# Side-chain substitutions in a nanobody directed at a Uma2 family endonuclease

A protein surface that mixes charged and nonpolar groups poses two problems at once: a binder must compensate for the water it strips from the charges, and it must fit closely against the nonpolar patches. The site considered here, on a bacterial Uma2 family endonuclease, presents such a mixture across helices, strands and loops. The binder is a nanobody (VHH). All structures and effects on binding are computed, reflecting how a structure prediction model judges the interface, and none is measured.

Target sequence: MVAIQETIKGSNLSPEEYLTQEEKALTKHEYINGEVYEMAGASSAHVTISLNVASLLKAHLKGSNCRVFISDMKVRIDRLNVFYYPDVIVTCNEKDRELNYYKKAPQIIIEVLSESTESFDRGDKFADYRTIETLQEYVLISQTKKRVDLFTRKNCNSWELSSFSEGEKLTLNSINFTCSVLDLYEDIDVK

Starting nanobody: QVQLQESGGGLVQAGGSLRLSCKASGILLRDKRVTWYRQAPGKERELVALIRPDGRINTVDSVKGRFTISRDNVQNTVYLEMNNLKPEDTAVYYCNALDLTTMEEYWGQGTQVTVSS

Predicted structure:
Amino acid sequence: MVAIQETIKGSNLSPEEYLTQEEKALTKHEYINGEVYEMAGASSAHVTISLNVASLLKAHLKGSNCRVFISDMKVRIDRLNVFYYPDVIVTCNEKDRELNYYKKAPQIIIEVLSESTESFDRGDKFADYRTIETLQEYVLISQTKKRVDLFTRKNCNSWELSSFSEGEKLTLNSINFTCSVLDLYEDIDVK
Amino acid sequence: QVQLQESGGGLVQAGGSLRLSCKASGILLRDKRVTWYRQAPGKERELVALIRPDGRINTVDSVKGRFTISRDNVQNTVYLEMNNLKPEDTAVYYCNALDLTTMEEYWGQGTQVTVSS
Repeated sequence: MVAIQETIKGSNLSPEEYLTQEEKALTKHEYINGEVYEMAGASSAHVTISLNVASLLKAHLKGSNCRVFISDMKVRIDRLNVFYYPDVIVTCNEKDRELNYYKKAPQIIIEVLSESTESFDRGDKFADYRTIETLQEYVLISQTKKRVDLFTRKNCNSWELSSFSEGEKLTLNSINFTCSVLDLYEDIDVK
Repeated sequence: QVQLQESGGGLVQAGGSLRLSCKASGILLRDKRVTWYRQAPGKERELVALIRPDGRINTVDSVKGRFTISRDNVQNTVYLEMNNLKPEDTAVYYCNALDLTTMEEYWGQGTQVTVSS
């Protein structure tokens, strides 16, 4: 999803209290160490980019042990007491199949950048996601230009940044996936 | 030149307290994600607590309620207040600063904490 940092009431919730309240909530909230933050809705471009990449991934992973989830699926990071709603999750871990409302072992996380959240998605949120031992690739897709930034795990503590622009191809090596950058922007008017 | 200097470690009896300091030069910690890690002999380095640029904190369950992380922007120092120490807290404690724009990491040399039973 898109926005973070919309403070609401509530403080010092346990993970279980958060999950119970979130099930009944009218809007989505991310959770950091007891505090909840209301998320704003996404633009048409944001949702369309998410749909394009998720659709390509789903077709690619057909018949595999990997599953693709979008927007309403949470990622839970137990050691940090965090729940996030990434735009797209790929998980290939059997333990995640038993979890209905959050995943703990994503292999790929994809965020579509908005101006209000780009700094957090690129910085502190990525730093949180990096603590997930199964995570191999983190993808940031721009809404304002045809550009994708890919962070690939090299080993447990190091990541490599690769950037792709219009006319280039995005490759996610952990699942042998390749698409053109332009495919991600189908039906979107980006300047 | 960037340097992180940990201090405040030492030998303490179980149930006691210590305050670790991580003082920085060459960078401002207020703009960084600052994490305390620890490494016991023969074990992997593990996250203990972190403080974000916006002041929000995270603490792992094993030390929650006992350890508190804080930041003094005037002194450019991050603290780890450790209370009710247990022998299993014995480790070398490392300060890590992560620049969230460049993703560059800076490490201190560590300070030994030894908790005797």

Residues are numbered sequentially along each chain, without an antibody numbering scheme. Each round compares one substitution with the baseline, the best design so far.

## Round 1: R52Y

Tyrosine replaces the binder's R52, in CDR2, which lies against target D124 and forms salt bridges with both D124 and D128. Computed binding goes down sharply. The variant cannot be placed reliably on the target, probably because a neutral ring cannot compensate for the two carboxylates.

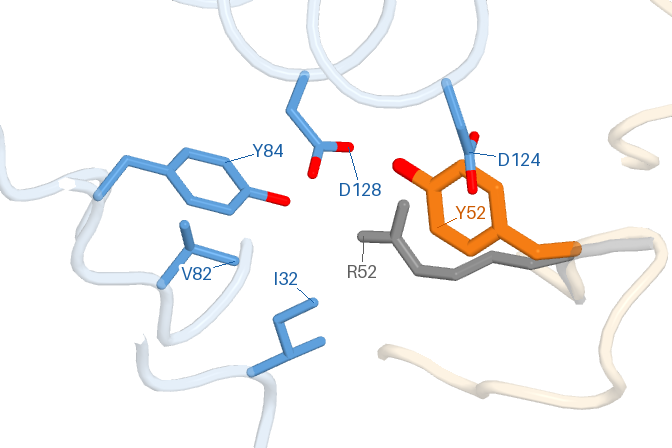
R52Y overlaid on the baseline pose, with the old side chain gray, the new one orange and target residues, including D124 and D128, blue. Only one of the repeated predictions is pictured each time, with dashes for its possible hydrogen bonds; the text counts only contacts that most of the models share.

## Round 2: R56I

R56, also in CDR2, rests on target Y37 and hydrogen-bonds to it. Changing it to isoleucine is predicted to weaken binding greatly. The shorter side chain only grazes target I32 and Y37. Binder R52 also loses its salt bridge to D128, and binder E44 comes near the like-charged target E133, suggesting that the whole interface shifts.

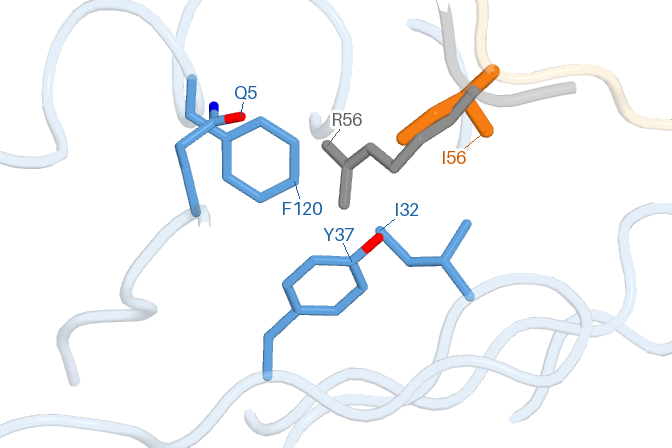
R56I beside target Q5, I32, Y37 and F120.

## Round 3: R52K

Lysine takes the place of R52, keeping a positive charge opposite target D124 and D128. Predicted affinity is much lower. K52 still touches and pairs with D124, but no longer bridges to D128. Although binder L98 gains contact with target A127, the hydrogen bonds from binder R33 to target D124 and from binder I57 to target N33 disappear. Charge alone seems insufficient without arginine's broad guanidinium group.

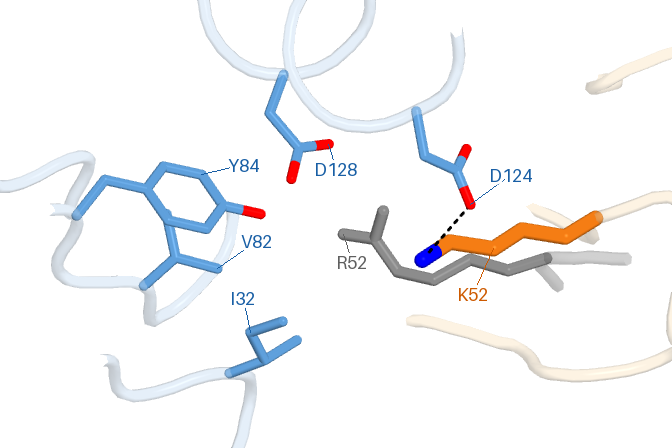
R52K with target D124, D128 and neighboring strand residues.

## Round 4: R52I

The same arginine, partner to both target aspartates, becomes isoleucine. The substitution is computed to be highly unfavorable. No dependable binding arrangement emerges, plausibly because a short hydrocarbon offers the carboxylates neither charge nor hydrogen bonds.

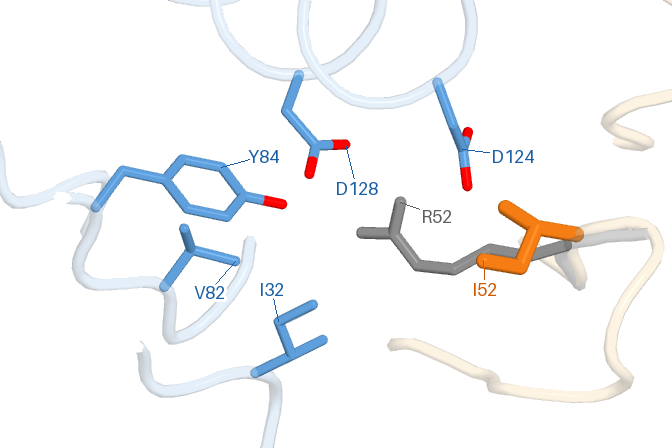
R52I overlaid on the baseline pose, near target Y84, D124 and D128.

## Round 5: D54S

Serine replaces D54, a CDR2 residue with no persistent target contact. The variant is expected to be a weaker binder. Serine makes no lasting contact either, so the contacts do not explain the result; an effect on loop shape is one possibility.

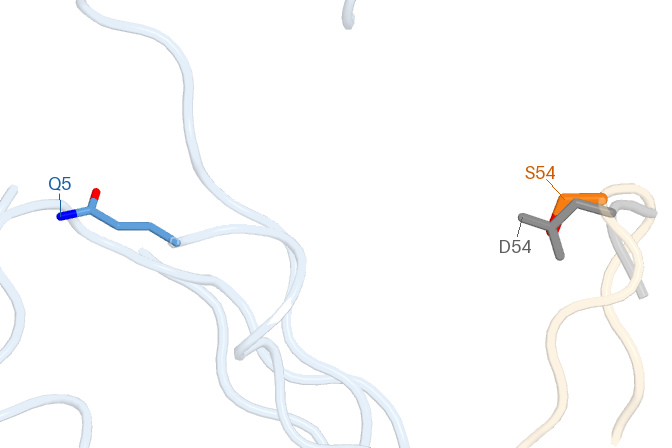
D54S shown with target Q5.

## Round 6: N58T

N58 in CDR2, which hydrogen-bonds to the backbone of target L80, becomes threonine. This is predicted to strengthen binding, and N58T enters the baseline. T58 keeps the hydrogen bond and also fits against target N33 and L80, while framework L47 loses its contact with L80. Threonine probably suits this spot because it combines a hydroxyl with a methyl group for packing.

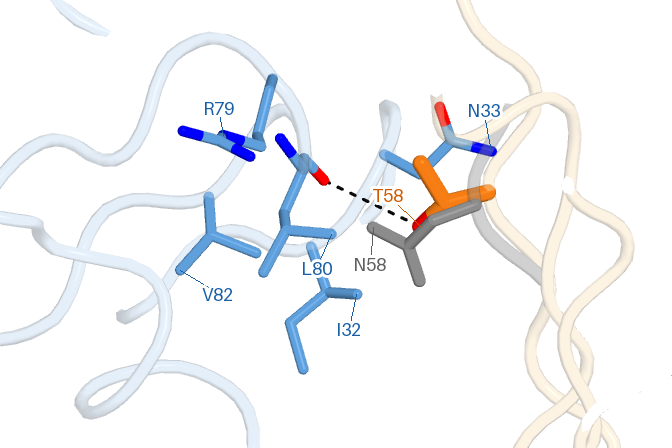
N58T among target I32, N33, R79, L80 and V82.

## Round 7: R56K

In the new baseline, R56 lies against target Y37 and hydrogen-bonds to target Q5. With lysine in its place, computed binding goes down steeply. K56 retains the Y37 contact but lacks the hydrogen bond. A flat guanidinium group may suit the aromatic ring and its polar surroundings better than a compact ammonium group.

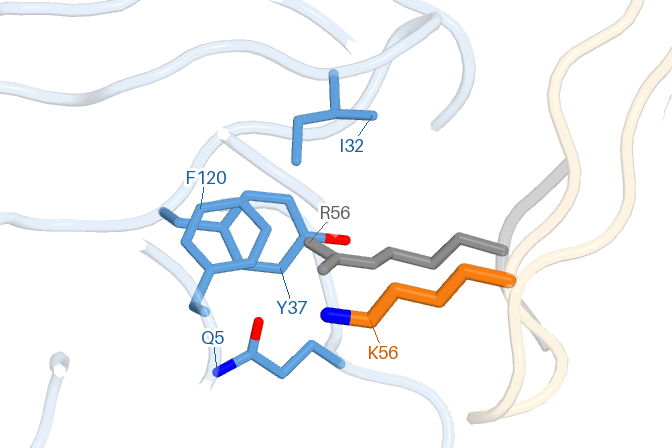
R56K near target Q5 and Y37.

## Round 8: R52N

Asparagine is substituted for R52, which bridges target D124 and D128. Predicted affinity is far lower, and the nanobody's placement becomes uncertain. An amide can donate hydrogen bonds, but this one is neutral and probably too short to span the aspartates.

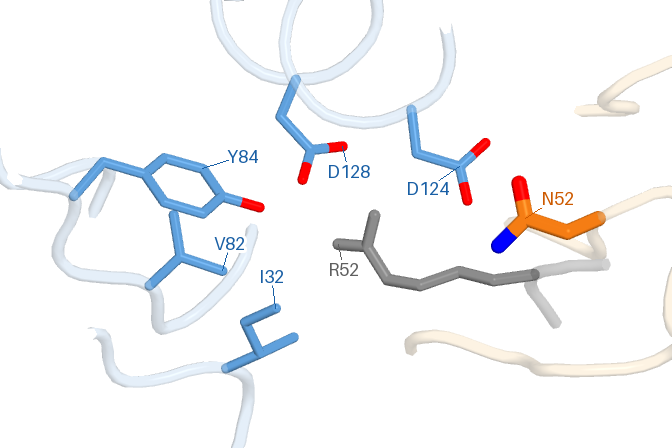
R52N with target V82, Y84, D124 and D128.

## Round 9: R33N

The binder's R33, in CDR1, forms salt bridges with target D124 and D128, hydrogen-bonds to the D124 backbone and touches A127. Exchanging it for asparagine is computed to be strongly unfavorable. The prediction settles on no clear complex, consistent with the loss of both charge and reach.

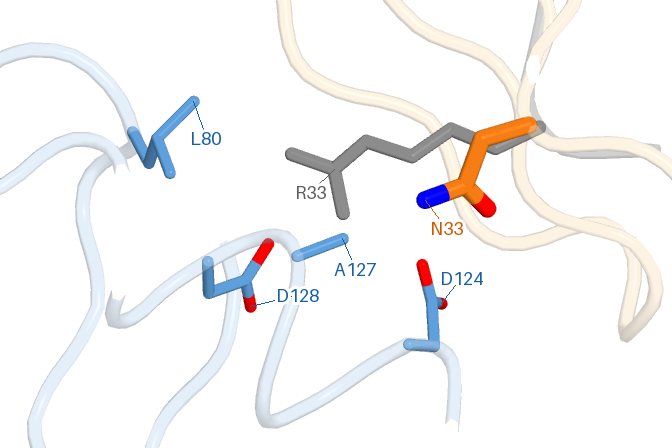
R33N overlaid on the baseline pose, beside target D124, A127 and D128.

## Round 10: R33I

Isoleucine replaces R33, which engages target D124, A127 and D128. The variant is expected to be a much weaker binder, and its docking is unresolved. Isoleucine could in principle pack against alanine, but that presumably cannot make up for the lost polar interactions.

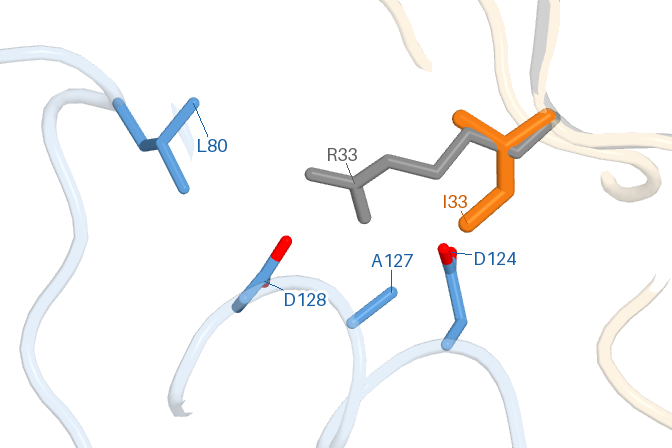
R33I overlaid on the baseline pose, with target L80, D124, A127 and D128.

## Round 11: L100I

L100 in CDR3, which sits against target G123 and D124, becomes isoleucine. Predicted affinity is essentially unchanged, and the baseline keeps leucine. I100 touches the same residues, suggesting that this stretch of helix accepts either branching pattern.

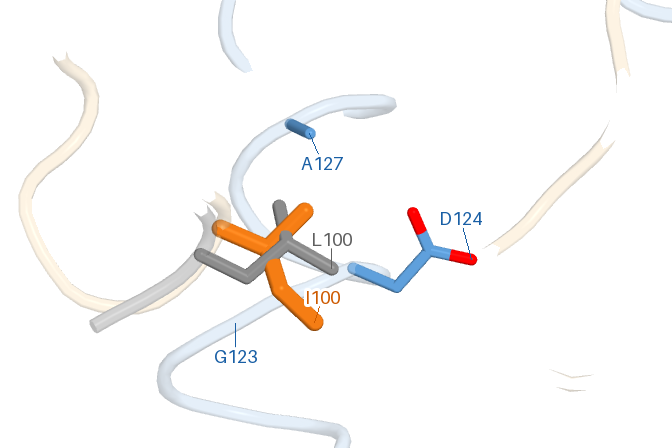
L100I beside target G123, D124 and A127.

## Round 12: M103F

Phenylalanine replaces M103, a CDR3 residue that contacts target G123 and F126 in the current baseline. Computed binding goes up, and M103F is carried forward with N58T. F103 preserves those contacts and extends to target A127 and R130. A broad, rigid ring likely covers this helical face more fully than flexible methionine.

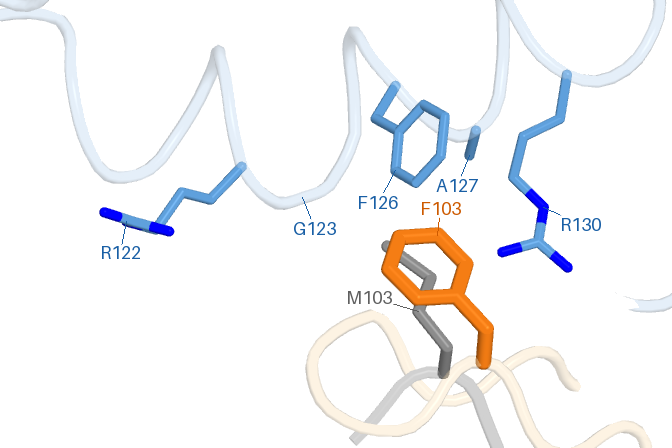
M103F with target R122, G123, F126, A127 and R130.

## Round 13: L98A

L98 in CDR3, which only brushes target A127, is shortened to alanine. The substitution is predicted to weaken binding markedly. A98 has no persistent target contact, but so small a loss hardly explains the effect. Leucine may instead support CDR3 or neighboring interface side chains.

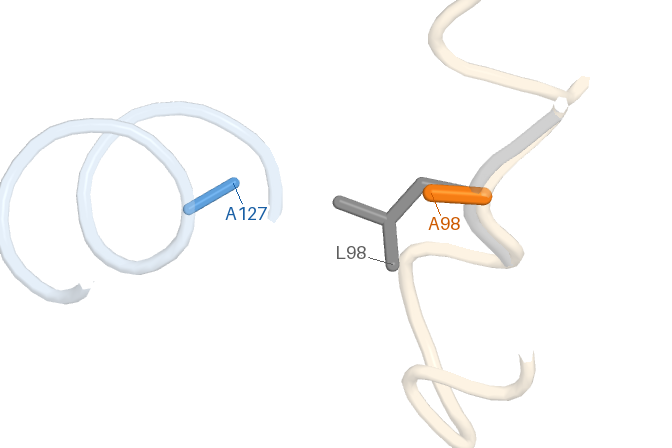
L98A shown with target A127.

## Round 14: R56Y

R56, whose contact in this baseline is target Y37, becomes tyrosine. Predicted affinity is much lower, and no well-defined complex results. Two aromatic rings can stack, but tyrosine may be too bulky or rigid to follow arginine's path here.

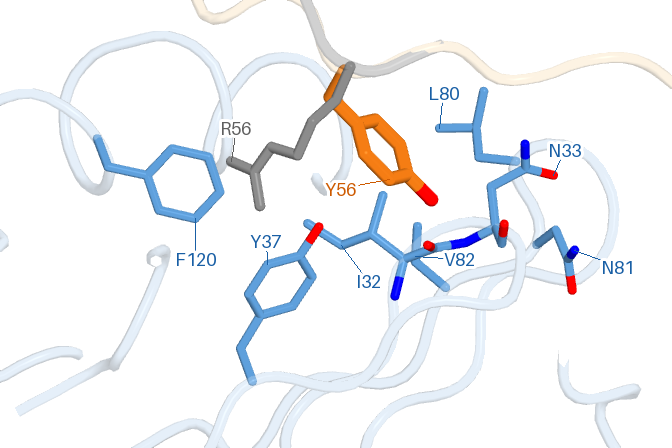
R56Y overlaid on the baseline pose, near target I32, N33, Y37 and F120.

## Round 15: L100K

Lysine replaces L100, which covers target G123 and D124. Computed binding goes down by a wide margin, leaving the binding geometry in doubt. Despite the nearby aspartate, the position appears to call for nonpolar packing, which isoleucine preserves. Binder R33 and R52 already pair with D124, so another charge may gain little for the cost of shedding water.

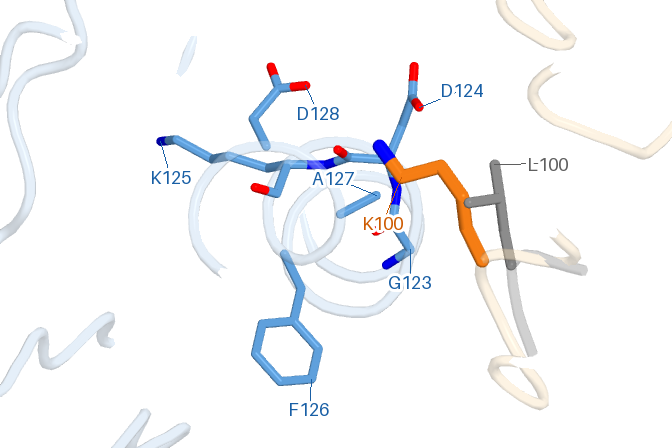
L100K overlaid on the baseline pose, alongside target G123 through D128.

## Round 16: R52L

Leucine is substituted for R52, still paired with target D124 and D128. The change is computed to be very unfavorable and yields no trustworthy orientation on the target. As with isoleucine, a hydrocarbon probably leaves the acidic pair poorly compensated.

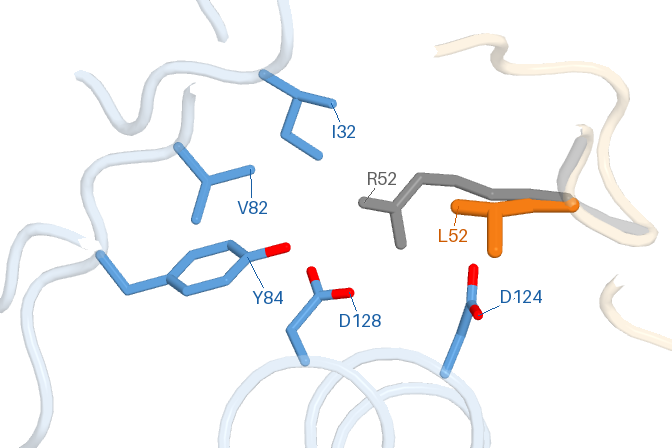
R52L overlaid on the baseline pose, with target V82, Y84, D124 and D128.

## Round 17: R33N

Asparagine again replaces R33, the partner of target D124, A127 and D128, now with F103 present in the binder. This variant is expected to be a far weaker binder. Its placement is again unreliable, suggesting that broader CDR3 packing cannot stand in for this arginine.

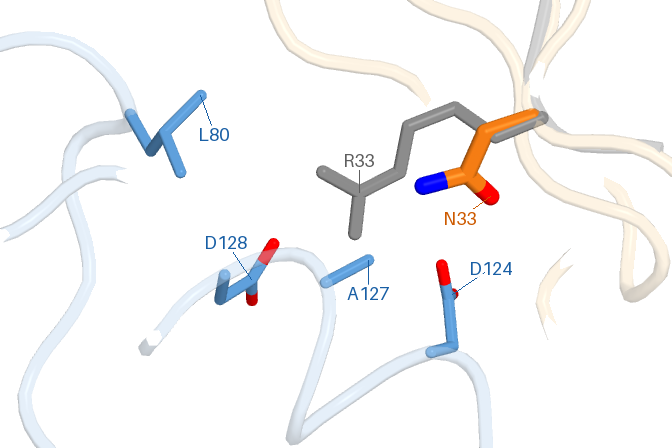
R33N overlaid on the baseline pose, near target L80, D124, A127 and D128.

## Round 18: F103L

F103, which spans target G123, F126, A127 and R130, becomes leucine. This is predicted to weaken binding substantially. L103 keeps only F126 from that set and picks up target F151, while binder T58 loses its hydrogen bond to target L80. The smaller side chain seems to settle differently, with effects that reach CDR2.

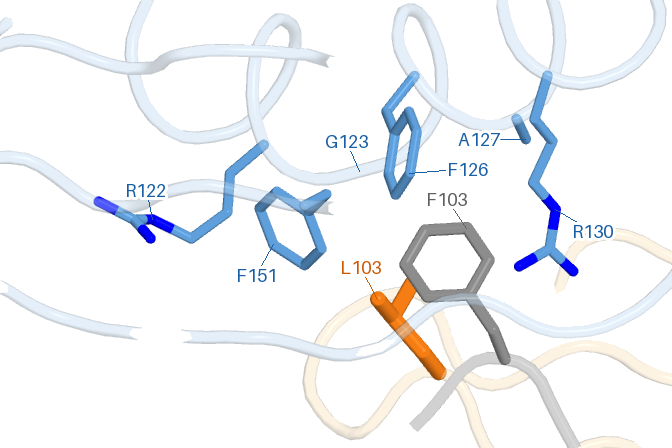
F103L among target G123, F126, A127, R130 and F151.

## The design with N58T and M103F

The best design overall carries N58T and M103F. Its predicted affinity is much higher than that of the starting nanobody, and its interface is modeled with confidence.

Final nanobody: QVQLQESGGGLVQAGGSLRLSCKASGILLRDKRVTWYRQAPGKERELVALIRPDGRITTVDSVKGRFTISRDNVQNTVYLEMNNLKPEDTAVYYCNALDLTTFEEYWGQGTQVTVSS

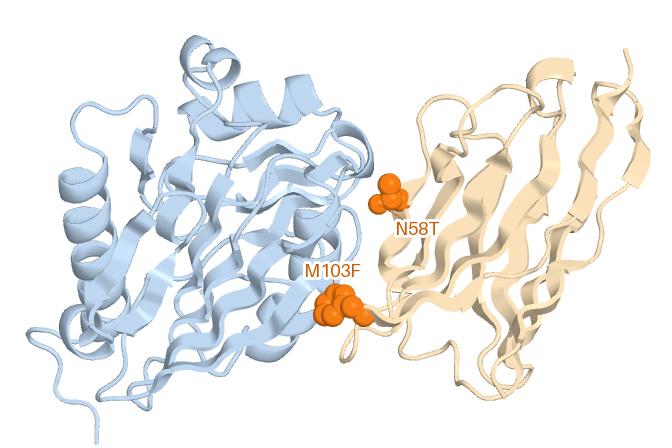
The whole final complex, with the target pale blue, the binder pale orange and the side chains changed by N58T and M103F as orange spheres.

The predictions favor arginine at binder positions 33 and 52, where both side chains pair with target D124 and D128. They also favor arginine at 56, against target Y37. Every replacement tried at these positions is computed to be strongly unfavorable, including lysine at 52 and 56, so shape and reach appear to matter alongside charge.

Around this charged center, the predictions reward close packing. Threonine at 58 touches target N33 and L80 while hydrogen-bonding to the L80 backbone, next to a backbone hydrogen bond from binder I57 to target N33. Position 100 suits leucine or isoleucine against target G123 and D124, and position 103 suits a phenylalanine ring lying along the helix from G123 to R130.

Besides replacing the arginines, the changes to avoid on this computed evidence are lysine at 100 and leucine at 103. The predictions also favor keeping binder D54 and L98, even though they make little or no direct contact with the target.